A nanobody against the flagellar repressor FlbT

The target is the flagellar biosynthesis repressor FlbT from Acetobacteraceae: MAGLGIRLDANDRMIINGAGIHFLTSAQIRLTNQARFLFGRQLLPPEQANTPARRIYYALQTAYVGTSEERTSALSEARYYIEIFSKETTSETARELLSSALASAEQEDLYTALKLARRIIRHEDAVLGAAKKDLGV

The starting binder is a nanobody of 119 residues: QVKLEESGGGLVQAGRSLRLSCAASEHLLNLPLMGWFRQAPGKERESVAVIEAGGGSISYADSVKGRFTISRDNAKKTLYLQMNSLKPEDTAVYYCAAFSVAKNSKFSWGQGTQVTVSS

Predicted complex (target, then binder):
């Protein structure tokens, strides 16, 4: 198995199997076996987990790349935020994405859940962007 | 539906200060865009200060920069506007507004609080 090559820039971060890595210089690495990891722009900093969709993403991120001790609590948080968002949203498309993300997470397909949560973040950003434009800011 | 209630308005002499409060019916983390707006008699409603989720994206109208400060207290579910060095042209009804992506694509507005600045 040739593995997965990843290019990282200086100051990029990666989390792999609960370990945080900060790249002081650029690097090329190869993962030679399976691992749960996120890097670079895939990682949401905790201080940016400050919107409904981002709280969901951050909880799923923690469940995926965090320690095994963190996983159960992180999944419970993700379920809680998904259920609140689903109950309150008027968007059928958002509700379907949220339902699919939760189902994927409960089947331990957390990478798929993260991709679905990213789509909800994009929707959230578009709505917020339009709202800001309507206000002239 | 988010309920917003403003308070802290009143009559004040030019050069003095007021602090407006806006109590929200839900956690501010669910309101990623909040702001203060004002409407003077015979004029259109205008943005005064807007704060975004992310802990620091704040914009101010040019006419209030350096004098007004917007802030949030998540524990109290309250948005604030500290208004210093008040001028007669700041006289207006001040409205709190909030936007929830989850609930709807419309802003919720308070009923407004009158601020009157005398010479």
């Amino acid at each position: 198995m040739a593995g997965l090559g990843i290019r990282l820039d200086a100051n990029d971060r990666m989390i792999i199997n609960g370990a945080g890595i900060h790249f002081l210089t650029s690097a090329q690495i190869r993962l030679t076996n399976q691992a749960r990891f996120l890097f670079g722009r895939q990682l949401l900093p905790p201080e940016q987990a400050n919107t409904p969709a981002r709280r969901i993403y951050y909880a799923l991120q923690t469940a995926y790349v965090g320690t095994s001790e963190e996983r159960t609590s992180a999944l419970s948080e993700a379920r809680y935020y998904i259920e609140i968002f689903s109950k309150e949203t008027t968007s059928e498309t958002a509700r379907e994405l949220l339902s699919s993300a939760l189902a994927s997470a409960e089947q331990e397909d957390l990478y798929t859940a993260l991709k679905l949560a990213r789509r909800i973040i994009r929707h959230e950003d578009a709505v917020l962007g339009a709202a800001k434009k309507d206000l002239g800011v | 539906q988010v309920k917003l209630e403003e308070s802290g308005g009143g009559l004040v002499q030019a050069g003095r200060s007021l602090r407006l409060s806006c109590a929200a019916s839900e956690h501010l983390l669910n309101l990623p865009l909040m702001g203060w707006f004002r409407q003077a008699p015979g004029k259109e409603r205008e943005s005064v200060a807007v704060i975004e989720a992310g802990g620091g994206s704040i914009s101010y109208a040019d006419s209030v920069k350096g004098r007004f400060t917007i802030s949030r207290d998540n524990a109290k579910k309250t948005l604030y506007l500290q208004m210093n060095s008040l001028k007669p042209e700041d006289t207006a009804v001040y409205y709190c507004a909030a936007f929830s992506v989850a609930k709807n694509s419309k802003f919720s507005w308070g009923q407004g609080t009158q601020v009157t600045v005398s010479s």

The site on FlbT takes in the loop and helix from Gln48 to Arg55, a helix end and loop from Phe85 to Thr90, and the largely helical stretch from Glu124 to Val137. Nanobody residues are numbered sequentially along the chain, and CDR1 to CDR3 are its binding loops. Every structure and outcome here comes from computation, not from measured binding. Each variant is built on the current lead, the best design so far, and compared with it.

With Asn30→Ser in CDR1, the binder is predicted to hold the target more loosely. Neither this variant nor the starting design settles into a reliable pose, so there are no contacts to explain the loss. Asn30 stays.

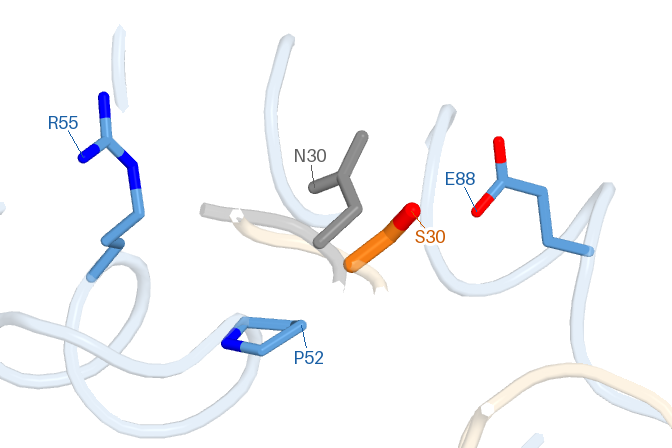
Asn30→Ser near the target's Pro52, Arg55 and Glu88, with the old side chain in gray, the new one in orange and target residues in blue. Dashes in these pictures mark polar contacts in a single prediction; the text counts only contacts that most of the models share.

Leu29→Ile, also in CDR1, is predicted to improve binding greatly. The complex now has a well-defined pose, with Ile29 lying against the target's Asn50, Thr51 and Arg55. Isoleucine is the same size as leucine but branches at the β-carbon, which may place nonpolar bulk where the carbon portions of these polar residues can reach it. This variant becomes the current lead.

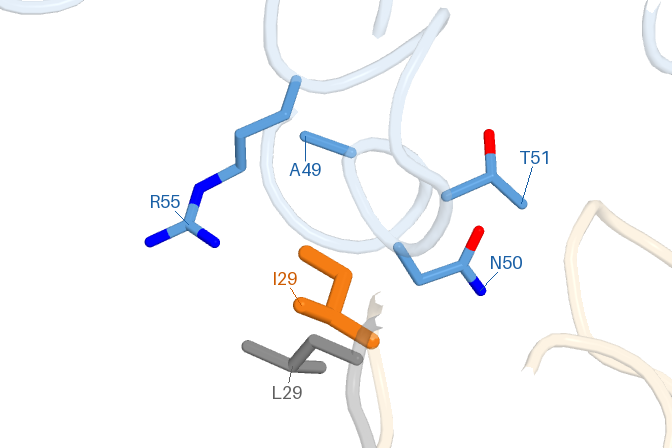
Leu29→Ile beside the target's Asn50, Thr51 and Arg55.

With Ala102→Val and Asn104→Gly together in CDR3, the binder likely ranks above the current lead. Ala102 rested on the target's Phe85, while Val102 also reaches Pro52, Glu88 and Thr89, and each makes a backbone hydrogen bond with Thr89. Asn104 only grazed the target's Thr90, and Gly104 has no lasting contact. The binder's Ala53 also comes to rest on the target's Asn50. Fuller packing by valine is a plausible cause, but the effects of the two swaps cannot be separated. Both are carried forward.

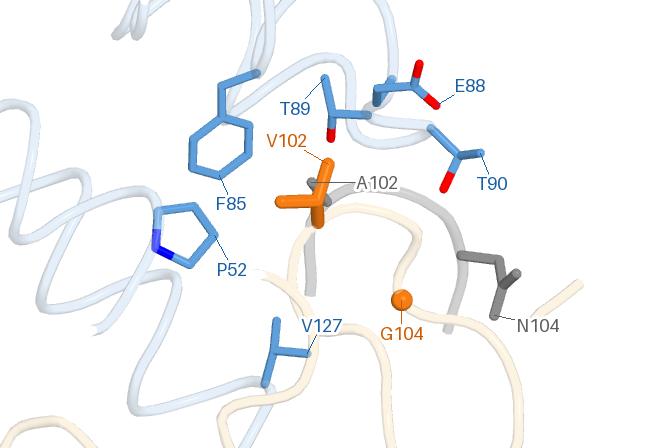
Ala102→Val and Asn104→Gly with the target's Pro52, Phe85, Glu88, Thr89 and Thr90.

The Ser100→Asn variant is expected to bind more tightly than the current lead. Neither side chain at this CDR3 position touches the target steadily, so contacts do not explain the gain, though an effect on loop shape is possible. Asn100 is kept.

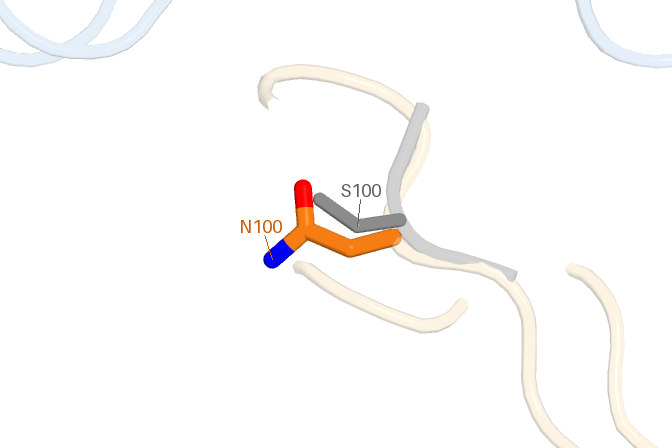
Ser100→Asn, with no target residue close enough to be drawn.

Pro32→Gly in CDR1 leaves predicted binding about where it was. The proline ring sits against the target's Thr51 and Leu128, whereas glycine merely brushes Leu128. The binder's Leu33, Ala53 and Val101 also lose their packing on the target's Ala131, Asn50 and Leu128, respectively. Why these losses cost so little is unclear. Pro32 stays.

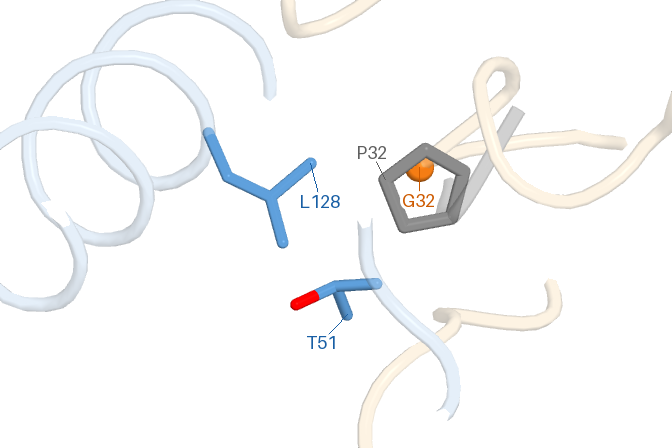
Pro32→Gly beside the target's Thr51 and Leu128.

With Phe107→Thr in CDR3, the binder is predicted to hold the target much as the current lead does. Phenylalanine covers the target's Ala131 and Leu135, and the smaller threonine keeps only Leu135. The binder's Val101 also slips off the target's Val127. The aromatic ring appears dispensable, but the swap brings no gain and is not adopted.

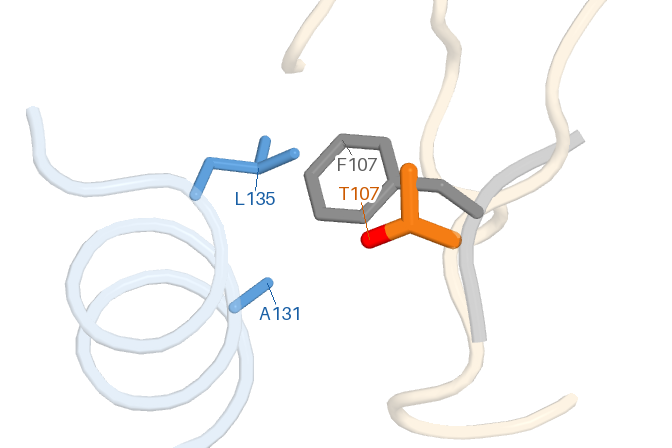
Phe107→Thr beside the target's Ala131 and Leu135.

Ala53→Tyr and Gly54→Ala, made together in CDR2, have no clear effect on predicted binding. Tyr53 leans on the target's Asn50 as alanine did, so its ring finds no new partner. Gly54 made a backbone hydrogen bond to Asn50, while Ala54 only skims the target's Asn50, Thr51 and Arg54. The binder's Val101 again leaves the target's Val127. The swaps may be individually neutral or may offset each other, and neither is kept.

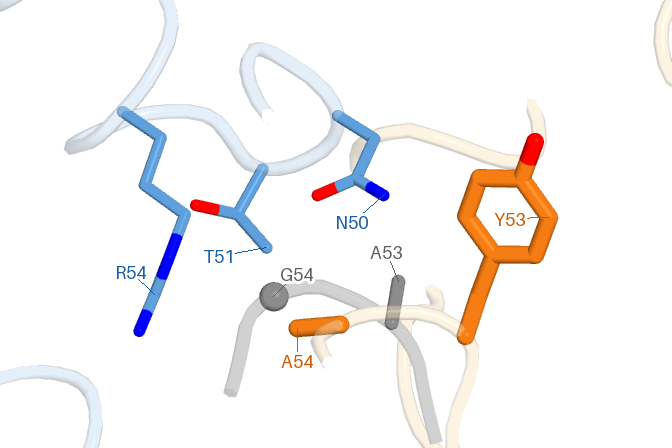
Ala53→Tyr and Gly54→Ala near the target's Asn50, Thr51 and Arg54.

With Val102→Ile, the binder likely ranks alongside the current lead. Both residues nestle among the target's Pro52, Phe85, Glu88 and Thr89 and make the backbone hydrogen bond to Thr89. The patch seems to have room for an extra carbon without rewarding it. Val102 stays.

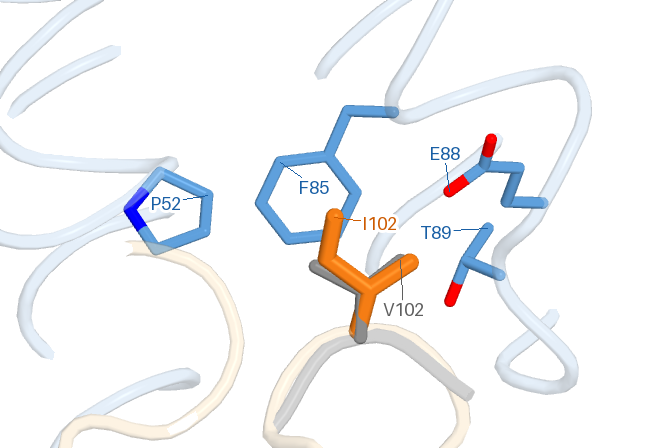
Val102→Ile among the target's Pro52, Phe85, Glu88 and Thr89.

The Lys103→Arg variant is expected to bind about as tightly as the current lead. In CDR3, lysine makes only glancing contact with the target's Glu88 and Thr90, whereas arginine forms a salt bridge with Glu88 and a backbone hydrogen bond to Thr90. Charged groups give up water when they pair, which may cancel the benefit. Lys103 stays.

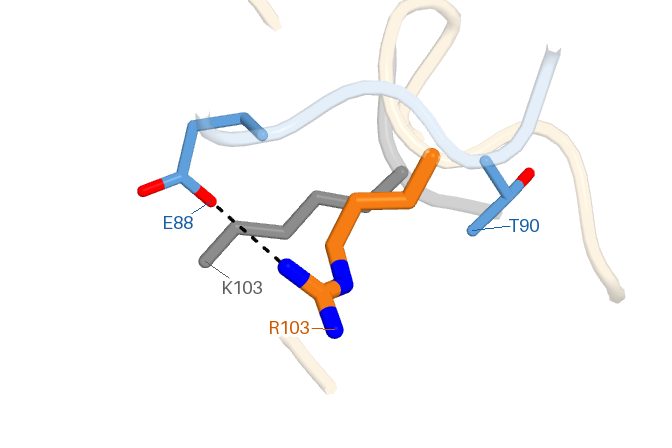
Lys103→Arg beside the target's Glu88 and Thr90.

Ile29→Tyr makes the binder a looser one in the prediction. Tyrosine still lies against the target's Asn50 and Arg55 but loses Thr51. A large, flat ring probably fits this spot less closely than a compact branched side chain. Ile29 stays.

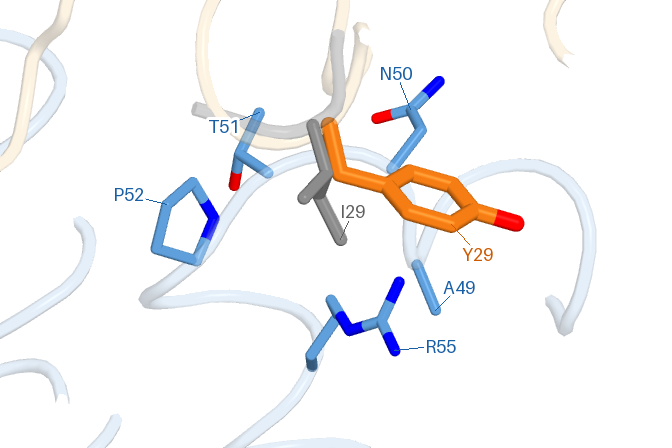
Ile29→Tyr beside the target's Asn50, Thr51 and Arg55.

With Phe107→Pro, the binder is predicted to hold the target more tightly. Proline keeps the contact with the target's Leu135 and trades Ala131 for Asp134, and the binder's Leu33 now reaches Leu135 too. Since threonine gave no gain here, smaller size alone is an unlikely explanation. Proline's constrained backbone may shape CDR3 so that the binder closes better around Leu135. This variant becomes the current lead.

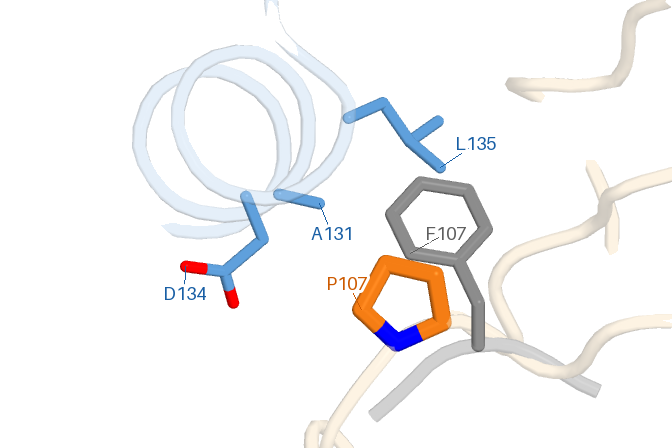
Phe107→Pro beside the target's Ala131, Asp134 and Leu135.

Ile29→Val has little effect on predicted binding. Valine preserves the packing on the target's Asn50, Thr51 and Arg55. It shares isoleucine's β-branch, which leucine and tyrosine lack, suggesting that shape near the backbone matters more than length. Ile29 is retained.

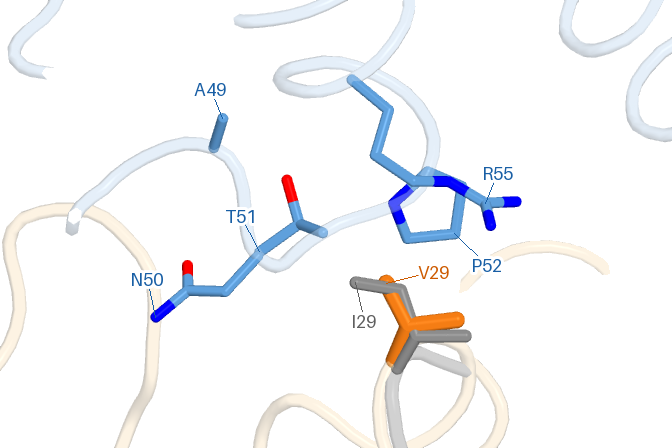
Ile29→Val beside the target's Asn50, Thr51 and Arg55.

With Gly55→Leu in CDR2, the binder likely ranks level with the current lead. Glycine just brushes the target's Arg54, while leucine rests on the target's Asp125. An acidic residue offers a nonpolar side chain little to bury, which may be why the new contact adds nothing. Gly55 stays.

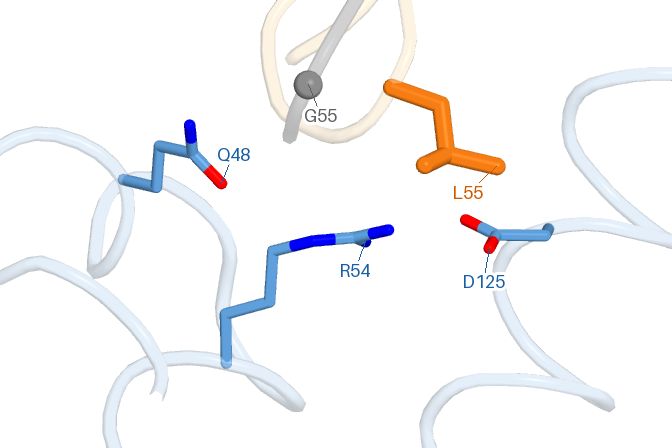
Gly55→Leu near the target's Arg54 and Asp125.

The Val102→Thr variant is expected to bind less tightly than the current lead. Threonine keeps the packing on the target's Pro52 and Phe85 and the backbone hydrogen bond to Thr89, and adds a bond between its backbone and that of the target's Thr90. However, it no longer packs against Glu88 or Thr89. It has nearly valine's shape with a hydroxyl in place of a methyl, so the patch appears to prefer a nonpolar occupant. Val102 stays.

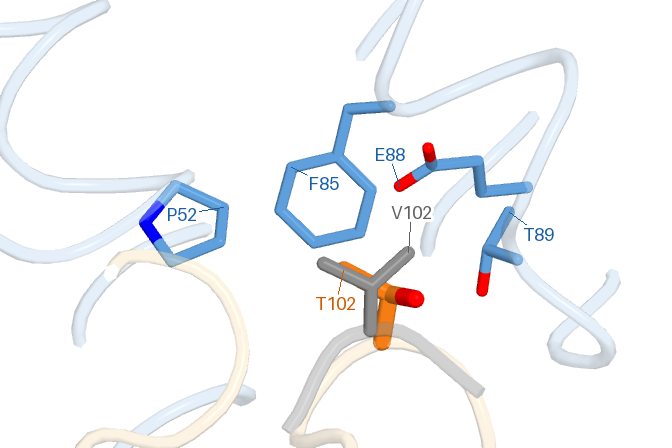
Val102→Thr among the target's Pro52, Phe85, Glu88 and Thr89.

Ile29→Lys and Gly54→Glu together make the binder a looser one in the prediction. Lys29 lies along the target's Arg55 and makes a backbone hydrogen bond to it, but gives up Asn50 and Thr51. The binder's Pro32 loses the target's Thr51 as well, while Glu54 keeps glycine's backbone hydrogen bond to Asn50. Lost packing and a positive charge beside Arg55 make lysine the likelier cause, although neither swap is tested alone. Both are dropped.

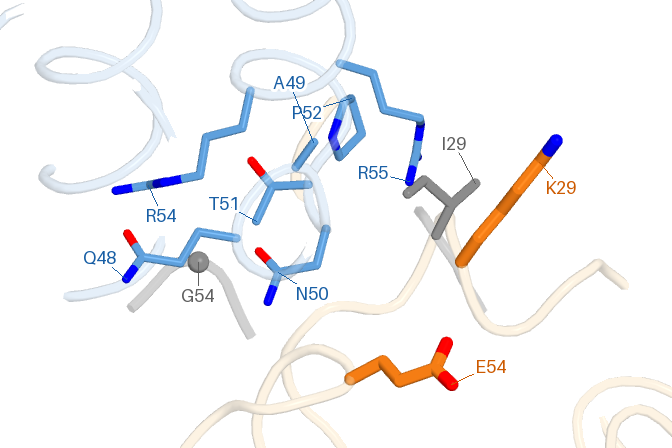
Ile29→Lys and Gly54→Glu near the target's Asn50, Thr51, Arg54 and Arg55.

With Gly104→Leu, the binder is predicted to hold the target about as well as the current lead does. Glycine now lightly touches the target's Val127, and leucine packs against both Val127 and the target's Ser91. These contacts may be too peripheral to repay the backbone freedom that glycine provides. Gly104 stays.

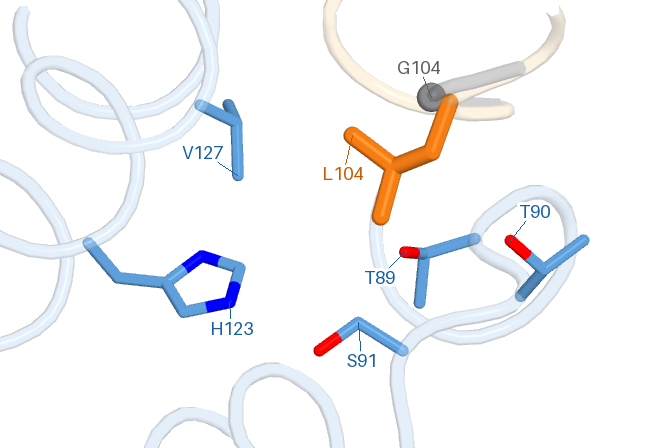
Gly104→Leu near the target's Ser91 and Val127.

The best design carries Leu29→Ile, Ser100→Asn, Ala102→Val, Asn104→Gly and Phe107→Pro. It has a confidently modelled interface and is predicted to bind far better than the starting nanobody.

Its sequence is: QVKLEESGGGLVQAGRSLRLSCAASEHLINLPLMGWFRQAPGKERESVAVIEAGGGSISYADSVKGRFTISRDNAKKTLYLQMNSLKPEDTAVYYCAAFNVVKGSKPSWGQGTQVTVSS

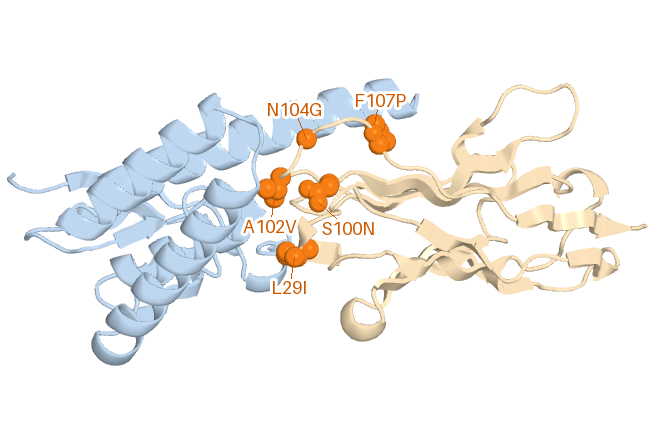
The whole final complex, with the target in pale blue, the binder in pale orange and the side chains that differ from the start as orange spheres.

Against FlbT, the predictions favor compact, nonpolar, β-branched side chains at two binder positions. Isoleucine or valine at 29 meets the target's Asn50, Thr51 and Arg55, and valine or isoleucine at 102 fills the patch of Pro52, Phe85, Glu88 and Thr89. They also favor proline at 107, against the target's Asp134 and Leu135, and asparagine at 100, for reasons the contacts do not show.

The binder's Pro32, Leu33, Phe99 and Val101 cover the target's helix around Val127, Leu128 and Ala131, while its framework residues Phe37 and Trp109 meet Leu135. The binder's Val50 rests on the target's Val137, and its Glu52 forms a salt bridge with Lys132. Of these supporting positions only 32 is varied, and it tolerates glycine.

The predictions argue against leucine, tyrosine and probably lysine at binder position 29, against threonine at 102 and, on the starting design, against serine at 30. Extra bulk in CDR2 or at 104 and a salt bridge from 103 are tolerated, but bring no predicted gain.